The target was a DUF995 domain-containing protein from Hyphomicrobiales, possibly a single domain of the full protein.

Target sequence: MMRALAVLLFSALAVPQAFADRLDAREIRQVVPGDWSGTYKDAPIVLSIAADGTVKGRYSGISATGHWTIKRVRDGDDRICLTFSSIISATKCGELFRSGNSVIYGYINRGKPRLWLRRS

Starting binder, an 88-residue miniprotein: DETYEVNPEKAKAFKNLLKKVLREKGDELTEEEKKKLRKIIKIVKKVLKDYKKNGRADPHLLLDPLEWFIKFTGKYPEIAEEFNREIN

A model of the two together, with the target as the first chain:
Amino acid sequence: MMRALAVLLFSALAVPQAFADRLDAREIRQVVPGDWSGTYKDAPIVLSIAADGTVKGRYSGISATGHWTIKRVRDGDDRICLTFSSIISATKCGELFRSGNSVIYGYINRGKPRLWLRRS
Amino acid sequence: DETYEVNPEKAKAFKNLLKKVLREKGDELTEEEKKKLRKIIKIVKKVLKDYKKNGRADPHLLLDPLEWFIKFTGKYPEIAEEFNREIN
């Protein structure tokens, strides 16, 4: 009983402490261009993001091209929108966070990032 | 927040690719993989029929099929490459 309770409390604290600074629009423009590798929904993803708004990506074995934009929201709640066009044209917008100088993450779902990227 | 839209020309190409995979590589696939590919072909046919009838189709019908297909191509790099060349 007591060991299970301690584990639950520690796990809850670890989840909230995974968050770093949210990026505003200016920071997104400065940080996001570049080459990235990581995971999306627990599968490998690689992104080459250009400052001009183009994106090249590979998700598992599938390659796609797309675009990124910034959705400006009042009070610094700005979001990155990634659009990839394939059989489905999909646009996903979400907040983006930095952890240190080489990691960004976002698209939080139920307290967990779906997108996790390290600068390559 | 997410938005989706079906591309009917690419959906038709995807259907043709899946039929080609079953025809040309069926001996290399498991029975479960073949069954899934046939099921996905049926879903894509419904999407194309809906597009012909209504001028649009529900993109949510393709989300799970496409996610499965992406991971399936991890086992079969040649299929991934053909998809990348012909559809993306």

The site centered on two stretches of the target, Tyr59 to Ser63 and Ser85 to Cys93, with Lys41, Lys71 and Arg79 nearby. The binder's first strand paired with the second stretch, while its first, third and fourth helices gathered around target Ile62, Ile87 and Ile88. All structures and binding effects here came from calculation, not experiment.

Each design was compared with the parent, the best design up to that point. Substitutions are always in the binder, and the residues they contact belong to the target.

## Design 1: position 88

Glycine went in place of Asn88, the binder's last residue, which had hydrogen-bonded to target Ser86 and the Ser63 backbone. Computed binding held level, and the parent stayed. Glycine only grazed Ser63, so the asparagine's hydrogen bonds appeared dispensable.

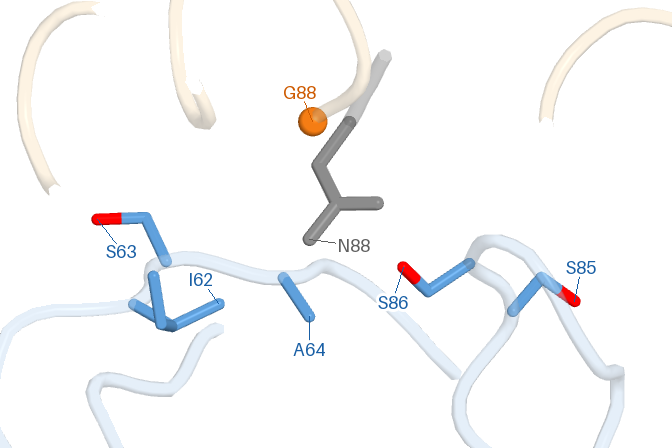
Glycine in place of Asn88 near target Ser63 and Ser86, with the old side chain gray, the new residue orange and target residues blue. Each close-up shows one of several predicted models, with close polar atoms joined by dashes; the text counts only contacts that most of the models share.

## Design 2: positions 3 and 58

This design had glutamate in place of Thr3, which paired with target Thr91 through the backbone, and asparagine in place of Asp58, which had no lasting target contact. The calculation favored neither design, leaving the parent in place. Glu3 kept the pairing, as expected for a main-chain bond, and Asn58 stayed off the target.

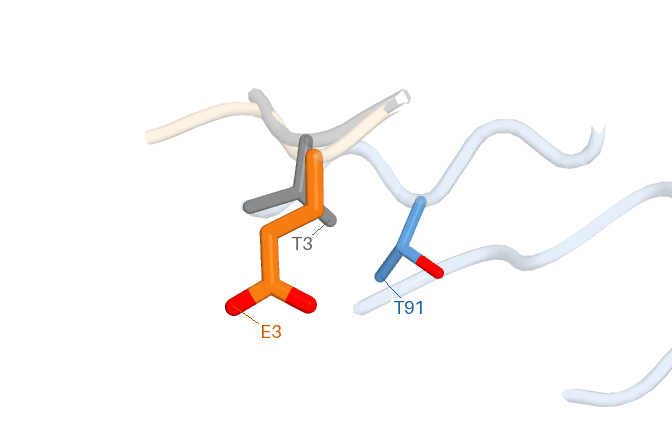
Glutamate in place of Thr3, beside target Thr91.

## Design 3: positions 14, 63, 73 and 83

Methionine went in place of Phe14, valine in place of Leu63, arginine in place of Thr73 and lysine in place of Phe83. Both phenylalanines had rested on target Ile87, Phe83 and Thr73 on Ile62, and Leu63 lightly on Ile88. By the model, this design was far less likely to bind, and it was dropped. No reliable complex emerged. Charges beside the target's isoleucines were a plausible cause, though no substitution was isolated.

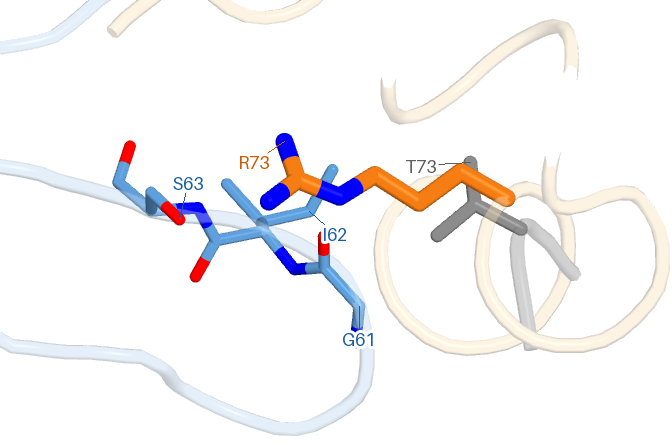
Arginine in place of Thr73, overlaid on the parent's pose, with target Gly61, Ile62 and Ser63.

## Design 4: positions 56 and 75

Tyrosine in place of Arg56 came with aspartate in place of Lys75. Neither original residue touched the target consistently. Predicted binding was stronger, and this became the parent. The new residues also stayed off the target, so contacts did not explain the gain. The binder's lower net charge may have suited a site bordered by lysines and arginine.

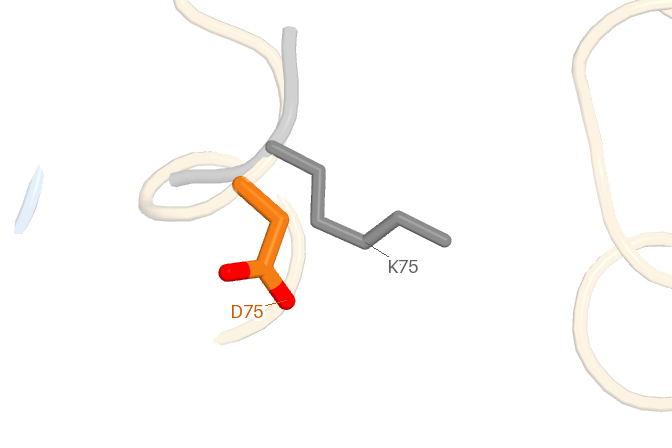
Aspartate in place of Lys75, with no target residue close enough to draw.

## Design 5: position 5

Aspartate went in place of Glu5, whose backbone bonded to that of target Ser89. Predicted binding was essentially unchanged, and the parent was retained. Asp5 made the same bond, suggesting that side-chain length mattered little here.

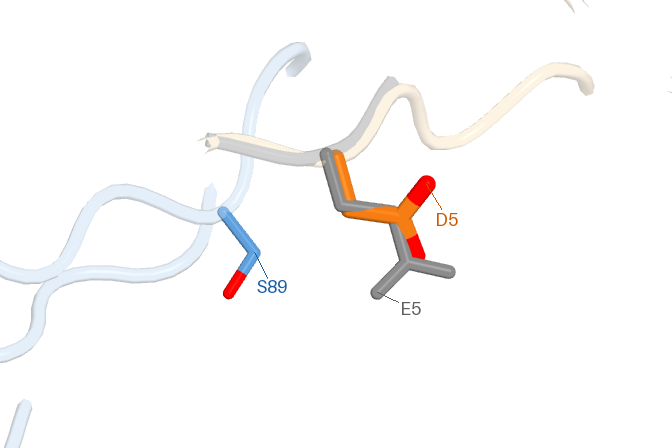
Aspartate in place of Glu5, beside target Ser89.

## Design 6: positions 1 and 73

The substitutions were asparagine in place of Asp1 and tyrosine in place of Thr73. Asp1 had formed salt bridges with target Lys71 and Arg79 and paired with Cys93, while Thr73 lay against Ile62. The calculation strongly disfavored the design, which was discarded. Asn1 made only glancing contacts, Tyr73 left Ile62, and binder Glu67 lost target Tyr59. The missing charge, the bulky ring or both could have been responsible.

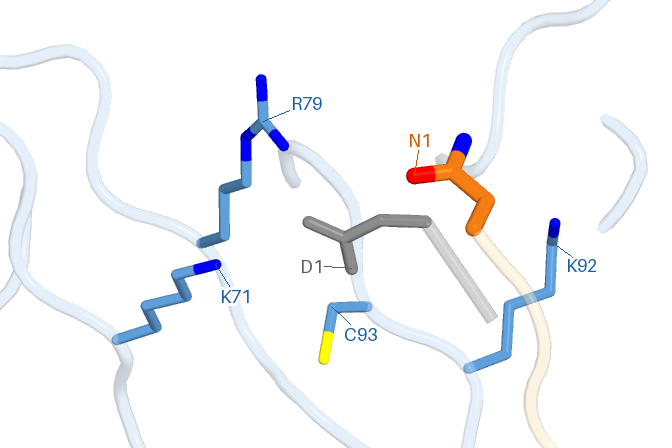
Asparagine in place of Asp1, with target Lys71, Arg79, Lys92 and Cys93.

## Design 7: positions 4 and 67

Leucine went in place of Tyr4, which lay over target Ile88 and Ala90, and glutamine in place of Glu67, which leaned on and hydrogen-bonded to Tyr59. Computed binding fell sharply, so the parent stood. Leu4 kept the tyrosine's partners, but Gln67 lost Tyr59, as did binder Ile70. A neutral amide generally accepts hydrogen bonds less strongly than a carboxylate, which could explain this, though the leucine may have contributed.

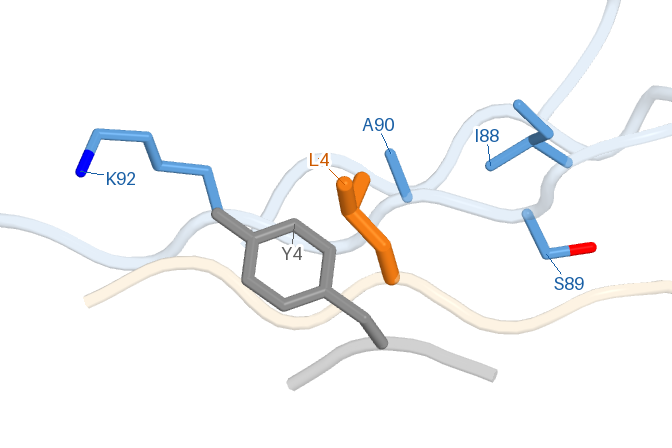
Leucine in place of Tyr4, with target Ile88, Ser89, Ala90 and Lys92.

## Design 8: positions 3, 71, 73 and 83

Here histidine stood in place of Thr3, tyrosine in place of binder Lys71, leucine in place of Thr73 and valine in place of Phe83. Thr3 had paired with target Thr91, and the lysine had reached Ala43 and the Lys41 backbone. Thr73 and Phe83 had touched Ile62, the latter also Ile87. Predicted binding was much weaker, and nothing was kept. Tyr71 lost Ala43, Val83 lost Ile87, and binder Glu67 again parted from Tyr59. The combined size changes may have shifted the third helix.

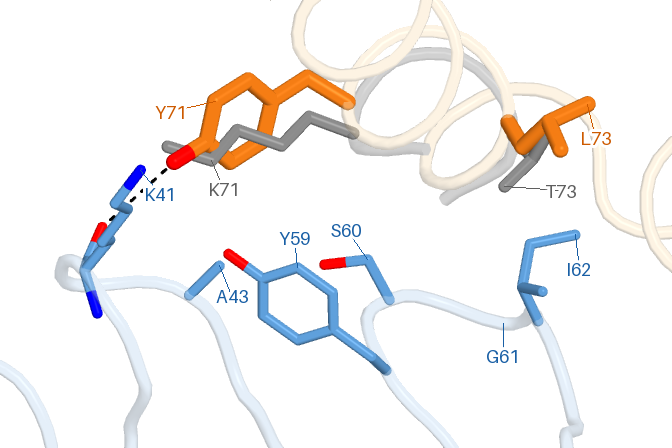
Tyrosine in place of binder Lys71 and leucine in place of Thr73, with target Lys41, Ala43 and Tyr59 to Ile62.

## Design 9: position 13

Leucine went in place of Ala13, a first-helix residue with no persistent target contact. The model made this design more likely to bind, and it took over as parent. Leu13 did not engage the target either. It may have improved packing within the binder, but the contacts offered no explanation.

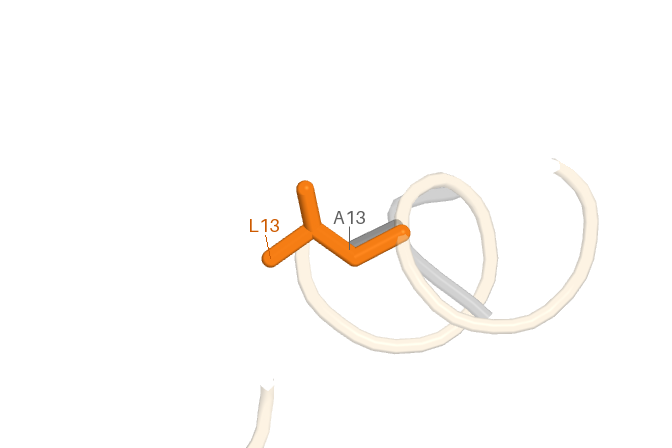
Leucine in place of Ala13, with no target residue within drawing range.

## Design 10: position 66

Serine went in place of Leu66, which sat against target Ile87 and Ile88. Computed binding went down, and leucine was retained. Ser66 scarcely reached either isoleucine. A small polar side chain probably left this hydrophobic patch poorly covered.

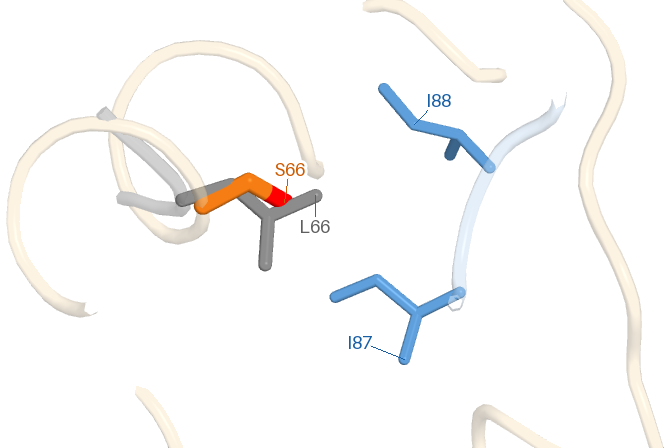
Serine in place of Leu66, with target Ile87 and Ile88.

## Design 11: positions 3 and 63

Serine in place of Thr3, the partner of target Thr91, accompanied valine in place of Leu63, which brushed Ile88. The design was about as likely to bind, by the model, and the parent stayed. Both contacts persisted, consistent with neither depending much on the side chain.

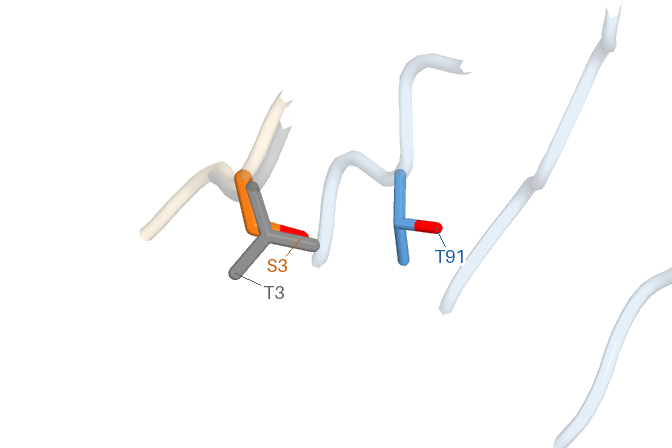
Serine in place of Thr3, beside target Thr91.

## Design 12: positions 1, 10, 71 and 74

This design had phenylalanine in place of Asp1, glutamine in place of Lys10, histidine in place of binder Lys71 and tyrosine in place of Gly74. Asp1 had held target Lys71, Arg79 and Cys93, and Lys10 had lain against Ser86 and Ile87. The binder's Lys71 had contacted Lys41 and Ala43, and Gly74 had hydrogen-bonded to Ser60. The calculation disfavored the design, and it was set aside. Gln10 kept its partners, but Phe1 could not form salt bridges, His71 disengaged, and Tyr74 only skimmed Ser60. Any of these losses might have mattered.

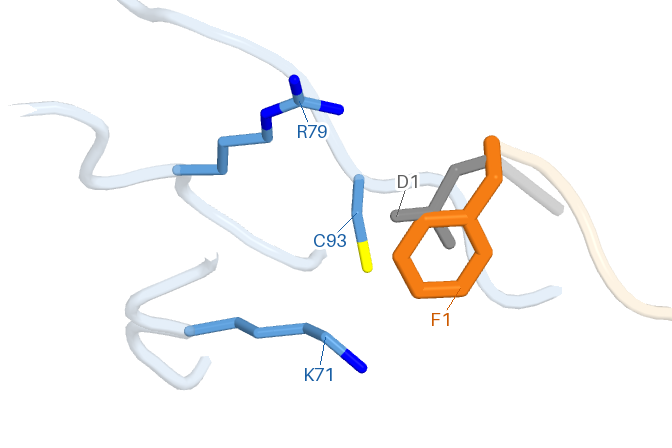
Phenylalanine in place of Asp1, with target Lys71, Arg79 and Cys93.

## Design 13: position 80

Leucine went in place of Ala80, which faced target Gly61 from the fourth helix. Computed binding dropped steeply, so alanine stayed. Leu80 still touched Gly61, but binder Glu67 lost Tyr59 and Asp1 lost target Lys71. Alanine presumably allowed a close approach to the target's backbone, whereas leucine wedged the binder out of position.

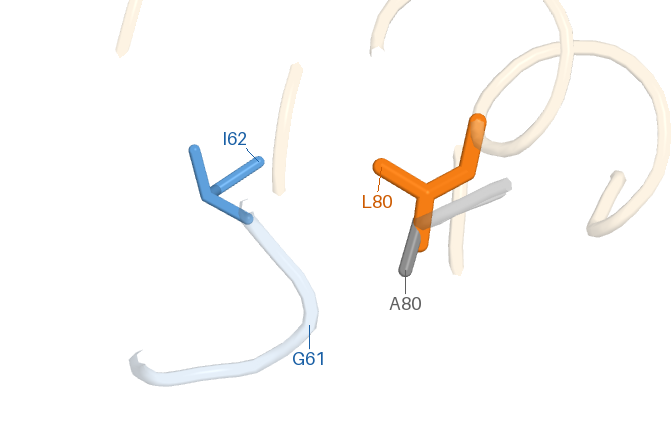
Leucine in place of Ala80, with target Gly61 and Ile62.

## Design 14: positions 5 and 14

Threonine went in place of Glu5, which paired with target Ser89, and isoleucine in place of Phe14, which touched target Ile87. Predicted binding hardly moved, and the parent was unchanged. Both contacts survived, suggesting that position 14 could do its packing without an aromatic ring.

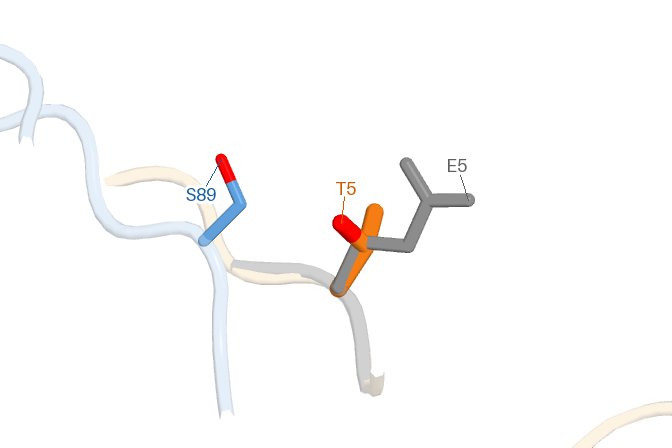
Threonine in place of Glu5, beside target Ser89.

## Design 15: positions 11, 67, 70 and 88

Valine went in place of Ala11, aspartate in place of Glu67, alanine in place of Ile70 and glycine in place of Asn88. Ala11 had grazed target Ile87, Glu67 had bonded to Tyr59, Ile70 had contacted Tyr59, Ser60 and Ile62, and Asn88 had bonded to Ser63 and Ser86.

The calculation favored this design, making it the parent. Asp67 kept the Tyr59 hydrogen bond and formed a salt bridge with target Lys41. Ala70 gave up Ile62 but kept Tyr59 and Ser60, Gly88 bonded to Ser86, and Val11 remained marginal. Binder Glu2 and Tyr4 also engaged target Lys92. Shorter side chains may have let the third helix settle more comfortably, though no single substitution could be credited.

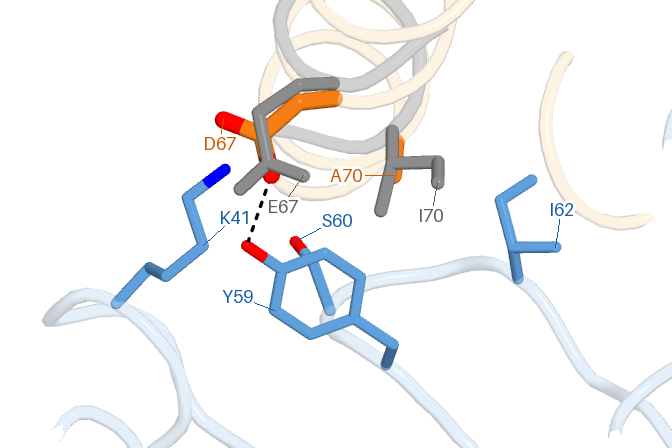
Alanine in place of Ile70 and aspartate in place of Glu67, with target Lys41, Tyr59, Ser60 and Ile62.

## Design 16: positions 7 and 80

Tryptophan in place of Asn7, whose backbone paired with target Ile87, was combined with methionine in place of Ala80, opposite Gly61. Predicted binding was far weaker, and neither was adopted. Trp7 spread over Ser85, Ile87 and Ser89, and Met80 reached Ile62, but binder Asp1 lost its salt bridges. As with leucine, bulk at position 80 may have displaced the binder, although the tryptophan could have shared the blame.

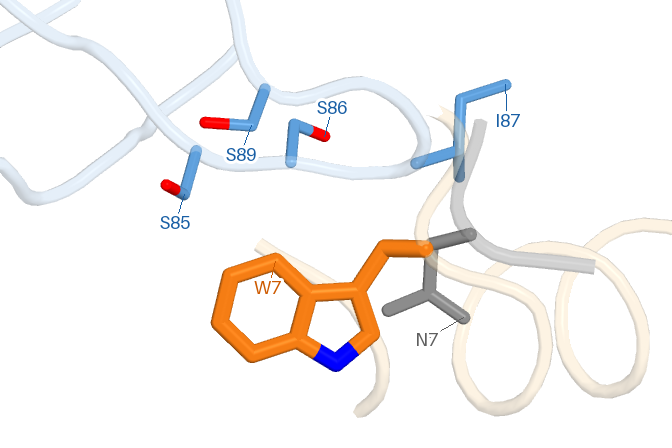
Tryptophan in place of Asn7, with target Ser85, Ser86, Ile87 and Ser89.

## Design 17: positions 5, 7, 84 and 88

Leucine went in place of each of Glu5, Asn7 and Asn84, and threonine in place of Gly88. Glu5 and Asn7 had paired with target Ser89 and Ile87, Asn84 had bonded to the Gly61 and Ser63 backbone, and Gly88 to Ser86. The design was much less likely to bind, by the model, and was abandoned. The strand pairing survived and Leu7 added packing, but Leu84 and Thr88 touched the target without hydrogen-bonding. Leaving the target's backbone unsatisfied near position 84 was one plausible cost.

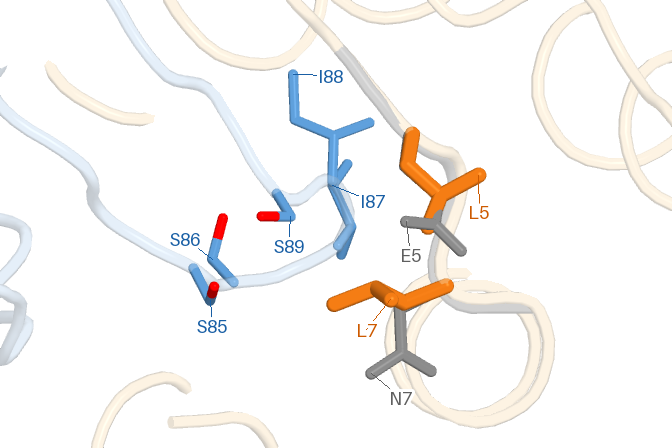
Leucine in place of Asn7 and Glu5, with target Ser85 to Ser89.

## Design 18: position 88

Tyrosine went in place of Gly88, whose backbone bonded to target Ser86. Computed binding went down, and glycine stayed. Tyr88 lay across Ser63, Ala64 and Thr65 and gave up Ser86. Since asparagine and glycine had performed alike, the ring was probably too bulky for this mostly polar edge.

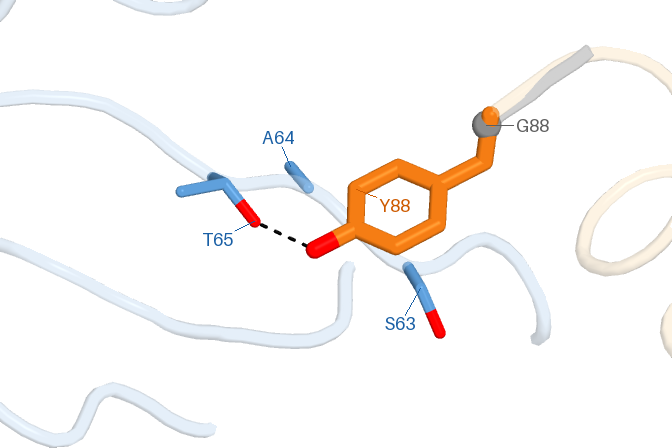
Tyrosine in place of Gly88, with target Ser63, Ala64 and Thr65.

## Design 19: position 83

Isoleucine went in place of Phe83, which spanned target Ile62 and Ile87. The calculation showed no clear preference, so the parent remained. Ile83 touched only Ile62, which binder Ala70 now also reached. That repacking may have offset the missing ring.

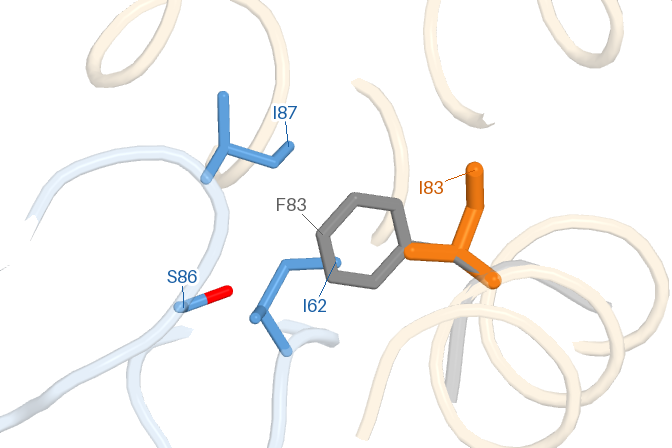
Isoleucine in place of Phe83, with target Ile62, Ser86 and Ile87.

## The best design and what the target wanted

Design 15 was the best overall, with a confidently modelled interface and far stronger predicted binding than the start. It carried Val11, Leu13, Tyr56, Asp67, Ala70, Asp75 and Gly88.

Final sequence: DETYEVNPEKVKLFKNLLKKVLREKGDELTEEEKKKLRKIIKIVKKVLKDYKKNGYADPHLLLDPLDWFAKFTGDYPEIAEEFNREIG

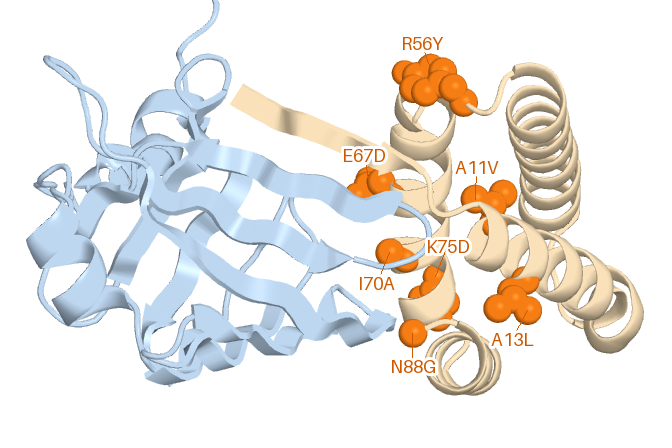
The final complex, with the target pale blue, the binder pale orange and side chains that differ from the start as orange spheres.

The predictions favored a binder strand paired with target Ile87 to Cys93, with latitude in the side chains at positions 3 and 5. They favored hydrophobic cover for target Ile62, Ile87 and Ile88: leucine at binder position 66, and phenylalanine or isoleucine at 14 and 83. Position 80 was best kept small against target Gly61.

The favored designs also had Asp1 facing target Lys71 and Arg79, an acid at 67 by Tyr59 and Lys41, Thr73 against Ile62, and Asn84 bonding to the target's backbone. Those preferences were less certain, because the positions changed only in combination. Away from the interface, the calculation favored Leu13 and the pair Tyr56 and Asp75.

The predictions argued against serine at 66, bulk at 80 and a large ring at 88, and more tentatively against removing the acids at 1 and 67 or enlarging Thr73. Extra hydrophobic contact did not by itself improve computed binding.